# Designing a minibinder against GrpE

Our target was the protein GrpE from an unclassified member of the candidate division Zixibacteria.

Target sequence: MYCSGIKVAKKLHPAAELAALKTGQEKTPAVAELEDRYLRLAAEFDNYKKRTARQYAEVVKNANEELIQDILGVIDDFDRAMQSVTPADAQGQPALDTFLSGMKMIYDKLMGVLKGRGVIQFEAMGQPFDPQFHDAVMQLPSEADEGTVIGVISPGYMLNDKVIRHAKVIVASSKQEK

Starting binder sequence: SDLLDDLEAAFEDLREYMEEPEAGPSGDGDEGRALDRLPRAFAEAFRALVRALRRARRAERRRR

Predicted starting complex, target first:
Amino acid sequence: MYCSGIKVAKKLHPAAELAALKTGQEKTPAVAELEDRYLRLAAEFDNYKKRTARQYAEVVKNANEELIQDILGVIDDFDRAMQSVTPADAQGQPALDTFLSGMKMIYDKLMGVLKGRGVIQFEAMGQPFDPQFHDAVMQLPSEADEGTVIGVISPGYMLNDKVIRHAKVIVASSKQEK
Amino acid sequence: SDLLDDLEAAFEDLREYMEEPEAGPSGDGDEGRALDRLPRAFAEAFRALVRALRRARRAERRRR
């Protein structure tokens, strides 16, 4: 004897119920209403599935943002390290020069992987300052128009269509007339 | 994830390069051991990369 008093609902499967109605007779108002209700529910469920799939796809596209943020810091460290070793420092040391060339290739591969996943380093030099993309950390007098980016301290990045790191920039300040 | 796998693959090439200790520290090994001359900044960047990747892999395992 089962411990559960499960009632077996003898209701037809929705598709079987609709098929039975179609083979029966001319549609009555009640039959038409039931059929319409079924079709509406099916459409609503299909719309829900499409919406959920789109939401999931967006979450997946941006799910890597936290990892990418960590890696951007590492990319900065690679940049700084490569800039600290000049060709003159490597001159006369073929093994070091070969090593630096290999490191450059691996660095480019890392950047390529990020680019393939929607990470873009955007160009800031020479652009008008835009607070959606840039953090101005310094202003210097310059012949460039006021508010023009005249220096980039650290690059900015986008993931897909979202800015995930602002470029840190130096902007031109106006010159005063005498 | 596919991004983490790709990053780890790129790092594996780099790790192989760093893990090739061969000749002793004698002075005539300049050509045989490029990593002995690795700037401290590069070493720090490599450690930061390794730590970031390990952290991401652990977090991925915890997400079910």

All the structures and outcomes that follow were computed rather than measured, and real binding may differ from these predictions.

## 1. L49R

One would expect the L49R mutant to bind far more weakly than the starting design, our first running best. The binder's Leu49, on its second helix, had rested against the target's Val74, and with arginine there the binder could not be placed reliably on the target. The likely trouble was that a charge had been pushed onto a greasy surface, where it would give up water for little in return. We kept the leucine.

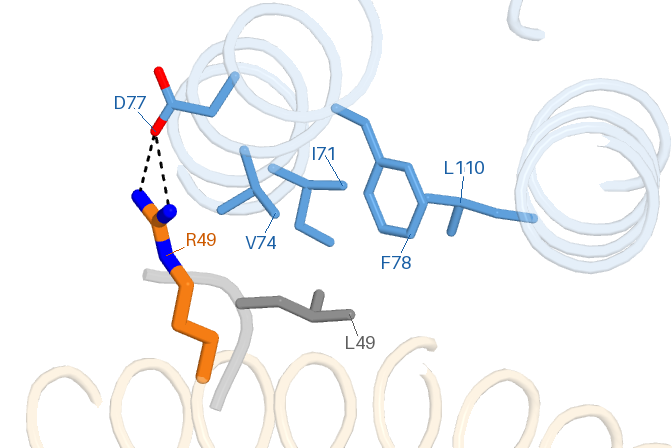
The L49R change, with the old side chain in gray, the new one in orange, and the target's Ile71, Val74, Asp77, Phe78 and Leu110 in blue. Throughout, dashed lines are the polar contacts of just the one model drawn; the description keeps to bonds found in a majority of the models.

## 2. A56L

The predicted affinity of the A56L mutant came out behind that of the running best. Further along the binder's second helix, Ala56 had touched the target's Leu67, whereas the mutant had no convincing docked arrangement. Leucine against leucine sounds attractive, but there may have been room for little more than a methyl group. Alanine stayed.

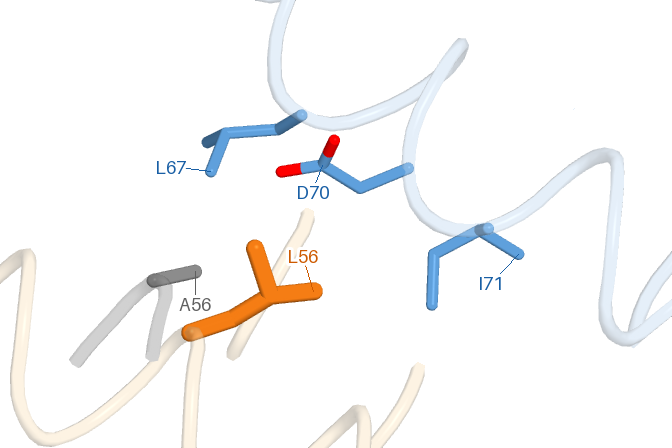
The A56L change beside the target's Leu67, Asp70 and Ile71.

## 3. A41L

Modelled in complex with the target, the A41L mutant seemed to bind about as well as the running best. Both alanine and leucine at this second-helix position touched the target's Ala81. The larger side chain apparently fitted but found no new partner, and the change was not carried forward.

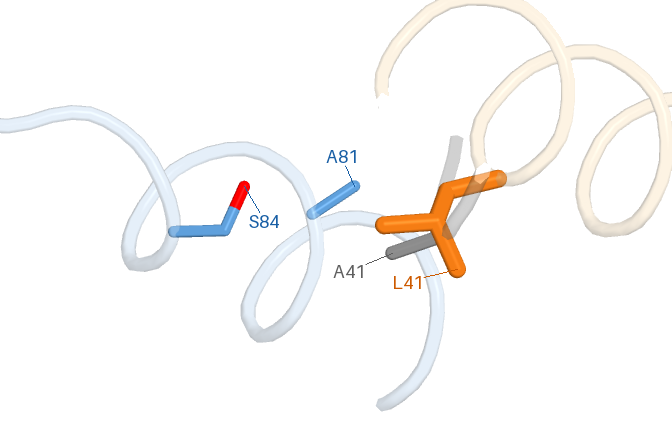
The A41L change beside the target's Ala81 and Ser84.

## 4. L7F, R55Y and A56M

With L7F, R55Y and A56M in place, the binder was predicted to fall far short of the running best. Its Leu7, on the first helix, had nestled among the target's Leu67, Ile71 and Val113. On the second helix, its Arg55 had formed a salt bridge with the target's Asp70, and its Ala56 had met the target's Leu67.

No dependable complex emerged for the mutant. Crowding around Leu67 and the loss of the charge pair were both plausible causes, but we could not separate them. All three changes were dropped.

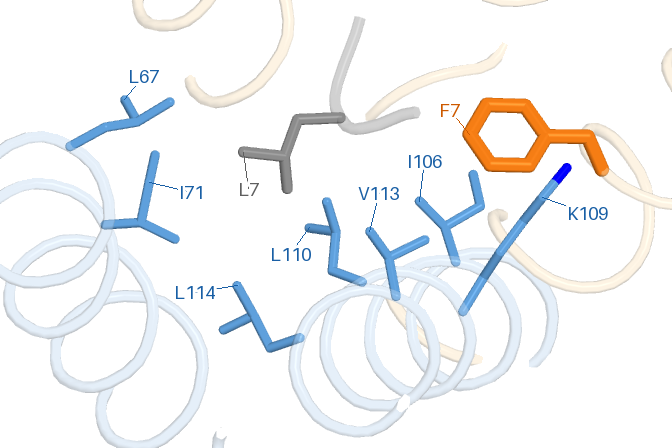
The L7F change, with the mutant laid onto the earlier design's pose, among target residues including Leu67, Ile71, Leu110 and Val113.

## 5. A45L

We would expect the A45L mutant to hold the target more weakly than the running best did. The binder's Ala45, on the second helix, had lain against the target's Asp77 and Phe78, and with leucine the binder's placement became uncertain. This looked like another spot where the helices came too close for a bulky side chain, and alanine remained.

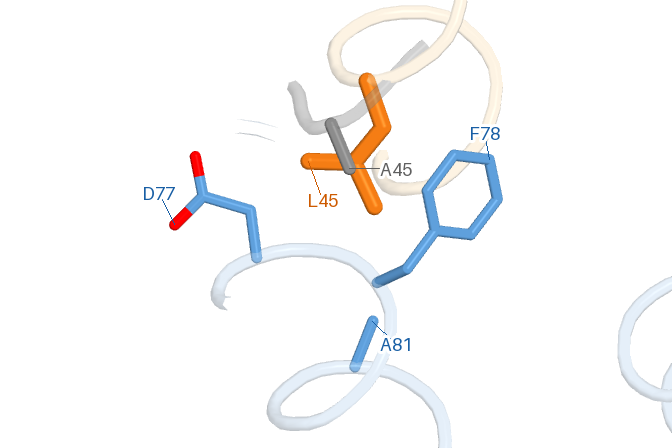
The A45L change beside the target's Asp77, Phe78 and Ala81.

## 6. D6E

Set against the running best, the computed affinity of the D6E mutant came out roughly even. Asp6, on the binder's first helix, had touched the target's Val113 and formed a salt bridge with its Arg117. Glutamate kept the bridge and lost the valine contact, which suggested that either acid could serve here. The starting design was still the running best.

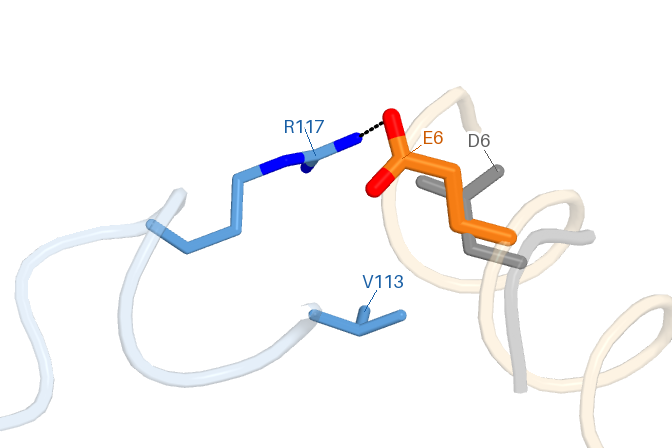
The D6E change beside the target's Val113 and Arg117.

## 7. F42Y

The F42Y mutant, modelled with the target, was seemingly a much stronger binder than the running best. Phe42, on the binder's second helix, had sat among the target's Phe78, Ala81, Met82 and Met103. Tyrosine kept Phe78 and Met103 but exchanged the others for Phe99 and Ile106.

What did the added hydroxyl do? No hydrogen bond to the target appeared, so perhaps it encouraged the ring to settle differently in this hydrophobic patch. F42Y was carried forward as the new running best.

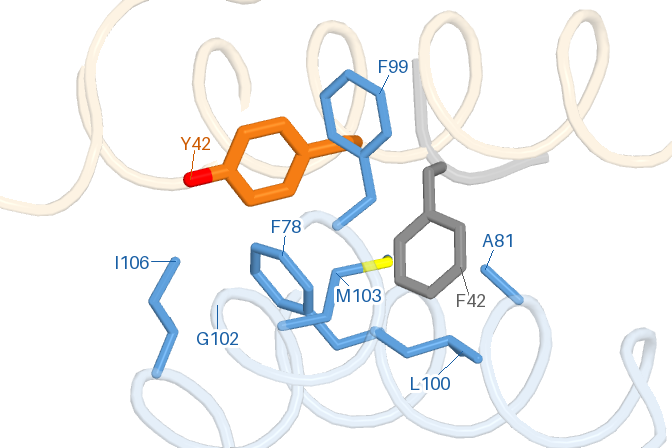
The F42Y change among target residues including Phe78, Phe99, Met103 and Ile106.

## 8. L7V, L14D and R55E

With L7V, L14D and R55E, the binder appeared in the prediction to underperform the running best badly. Its Leu7 had contacted the target's Leu67, Ile71 and Val113, and its Leu14, also on the first helix, had by now lain against the target's Met105, Ile106 and Lys109. Its Arg55 had still paired with the target's Asp70.

The mutant found no trustworthy position on the target. Each change offered a possible reason: valine shortened a packing side chain, aspartate brought charge to a largely nonpolar contact, and glutamate set an acid opposite an acid. We kept none of them.

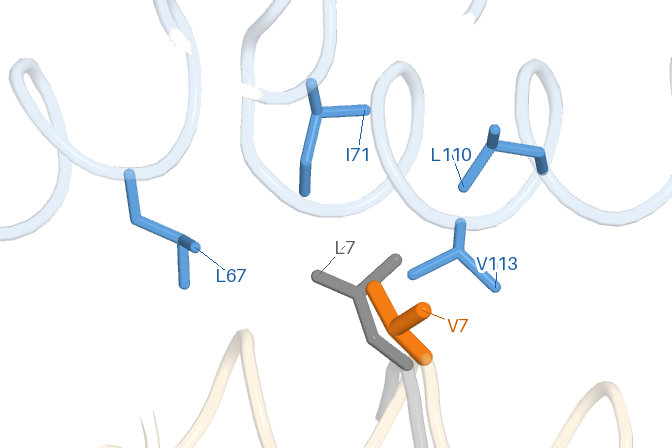
The L7V change beside the target's Leu67, Ile71, Leu110 and Val113.

## 9. S1A, A10R and A45K

The mutant combining S1A, A10R and A45K was expected to bind far more weakly than the running best. Beforehand, the binder's terminal Ser1 had hydrogen-bonded to the target's Asn64, while its Ala10 and Ala45, one on each helix, had touched the target's Lys109 and Phe78, respectively.

Afterwards the binder sat somewhere else. Its Ala1 had no lasting partner, its Arg10 met the target's Tyr38, and its Lys45 touched the target's Leu41 and formed a salt bridge with the target's Glu44. Those new contacts belonged to a different site, perhaps because long, charged side chains no longer fitted the original one. The changes were discarded.

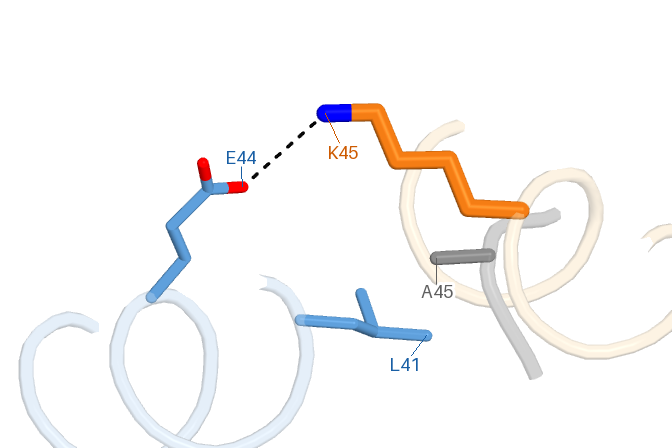
The A45K change, with the old binder laid onto the new pose, beside the target's Leu41 and Glu44.

## 10. A45P

In predicted affinity, the A45P mutant trailed the running best. The binder's Ala45 had touched the target's Phe78, and proline reached Asp77 as well. Elsewhere, however, the binder's Leu35, Leu38 and Tyr42 lost their respective contacts with the target's Leu96, Val85 and Phe78. Proline cannot donate the backbone hydrogen bond that a helix needs, so a local distortion may have loosened the nearby packing. Alanine stayed.

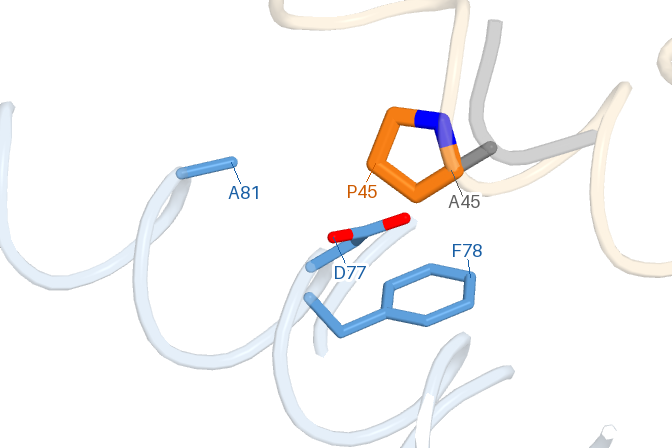
The A45P change beside the target's Asp77, Phe78 and Ala81.

## 11. A48R

As modelled, the A48R mutant seemed a stronger binder than the running best. Ala48, on the binder's second helix, had only grazed the target's Val74. Arginine stretched along the target's Gly73, Val74 and Asp77, hydrogen-bonded to the backbone of Gly73, and formed a salt bridge with Asp77.

Recall that we had tried arginine next door, at position 49. Here it probably suited the site because both its hydrocarbon stem and its charged tip found partners. A48R joined F42Y in the running best.

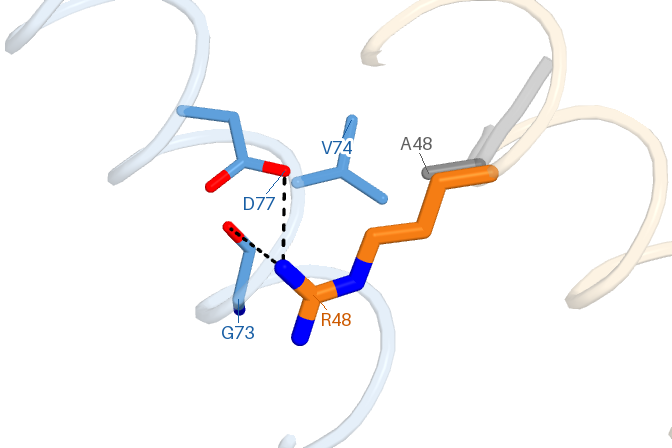
The A48R change beside the target's Gly73, Val74 and Asp77.

## 12. Y17A

With Y17A in place, the binder was predicted to do far worse than the running best. Tyr17, on its first helix, had leaned on the target's Met105, whereas alanine made no consistent contact. The binder's Leu7, Leu14 and Ala34 also came away from the target's Ile71, Lys109 and Leu96, respectively. The large ring may therefore have steadied the interface well beyond its own neighborhood, and we retained it.

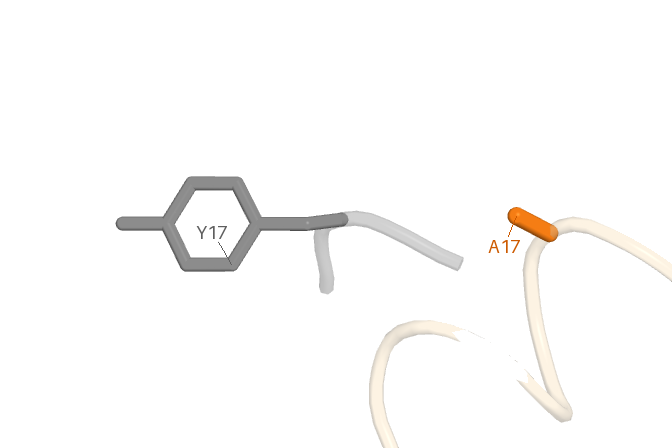
The Y17A change, with the old binder laid onto the new pose and no target residue near enough to be drawn.

## 13. L53I

One would expect much weaker binding from the L53I mutant than from the running best. Leu53, on the binder's second helix, had merely brushed the target's Ile71, and isoleucine did not maintain even that. The binder's Ala34 lost the target's Leu96, and its Arg48 lost its packing against the target's Asp77.

So faint a direct contact hardly explained so large an effect. Isoleucine branches close to the backbone and may have disturbed the binder's own helix packing. Leucine stayed.

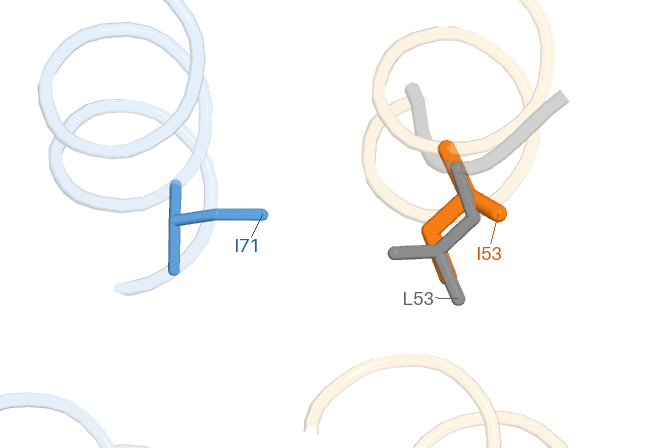
The L53I change beside the target's Ile71.

## 14. A45P

When A45P was tried on the design carrying Arg48, its computed affinity came out behind the running best. Proline again added the target's Asp77 to alanine's contact with Phe78, and the binder's Met18 and Tyr42 gained the target's Phe99 and Val85, respectively. But the binder's Arg37 lost a hydrogen bond to the target's Ser84, and its Ala34 and Leu38 parted from the target's Leu96 and Ala81. Once more, proline seemed to unsettle the stretch preceding it, and it was not kept.

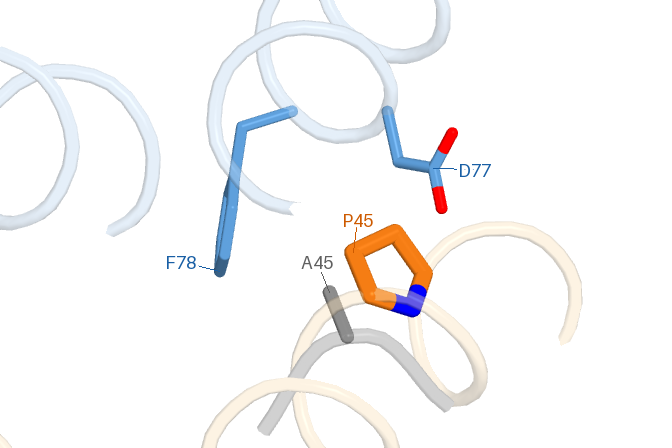
The A45P change beside the target's Asp77 and Phe78.

## 15. L3T, L38K and R48L

Modelled with the target, the mutant carrying L3T, L38K and R48L looked a far weaker binder than the running best. Leu3, on the binder's first helix, had contacted the target's Asn64, Leu67, Ile68 and Arg117. Leu38, in the binder's loop, had been surrounded by the target's Ala81, Val85, Leu96, Phe99, Leu100 and Met103, and the binder's Arg48 had held the target's Gly73, Val74 and Asp77.

The mutant could not be docked with any certainty. Reduced packing, a charge in a hydrophobic patch and a missing salt bridge could all have contributed. The running best stood.

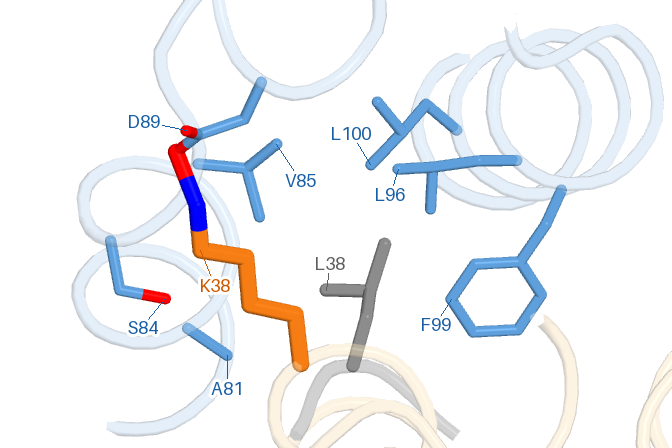
The L38K change among target residues including Ala81, Val85, Leu96, Phe99 and Leu100.

## 16. L14F, P21A and L49M

With L14F, P21A and L49M in place, the binder was predicted to outbind the running best. On its first helix, Leu14 had touched the target's Met105, Ile106 and Lys109, while phenylalanine met Phe78, Met103 and Ile106. The binder's Pro21 had lacked a regular partner, but alanine reached the target's Phe99. On the second helix, Met49 kept leucine's contact with the target's Val74 and added Ile71 and Leu110.

The neighbors shifted too. The binder's Tyr17 gained the target's Met103 and Ile106, and its Met18 gained Phe99. Meanwhile its Arg37 lost the hydrogen bond to the target's Ser84, and its Leu38 lost the target's Ala81 and Met103. Fuller nonpolar packing and a more regular first helix were plausible explanations, though no single change could take the credit. All three were kept.

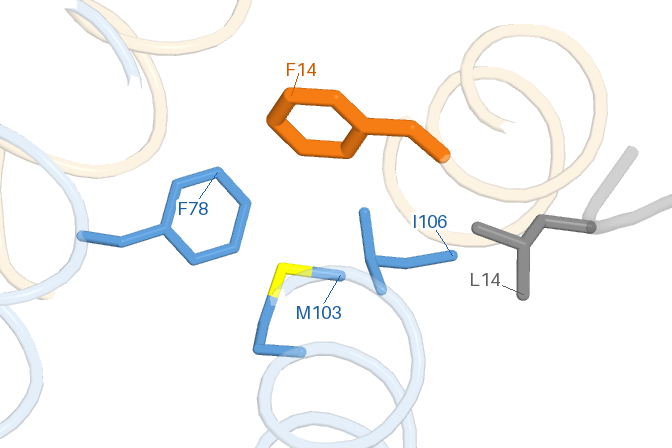
The L14F change, with the old binder laid onto the new pose, beside the target's Phe78, Met103 and Ile106.

## What the target wanted from a binder

The best design overall carried L14F, P21A, F42Y, A48R and L49M. Its interface was modelled with confidence, and it was predicted to bind far better than the starting design.

Final binder sequence: SDLLDDLEAAFEDFREYMEEAEAGPSGDGDEGRALDRLPRAYAEAFRRMVRALRRARRAERRRR

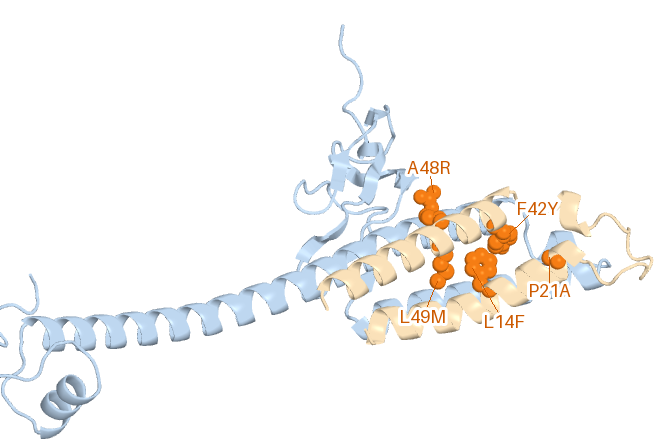
The whole final complex, with the target in pale blue, the binder in pale orange, and the side chains that differ from the start as orange spheres.

So what did the predictions favor? They favored a long hydrophobic face, with the binder's Leu3 and Leu7 around the target's Leu67 at one end. At the other end, they favored aromatic rings on the patch around the target's Phe78, Phe99, Met103 and Ile106, with the binder's nonpolar Leu38 alongside. Single changes supported the binder's Tyr17 and Tyr42, whereas its Phe14, Ala21 and Met49 were supported only as a group.

Charges were favored where they had partners, most clearly the binder's Arg48 with the target's Asp77. The final design also paired its Asp13 and Arg55 with the target's Lys109 and Asp70. Either acid was tolerated at binder position 6, as was leucine at 41.

Finally, the predictions favored leaving the binder's Ala45 and Ala56 small, keeping leucine at 53, and keeping position 49 nonpolar. They argued against proline at 45, against trimming Tyr17, and against pointing a charge into the target's hydrophobic face.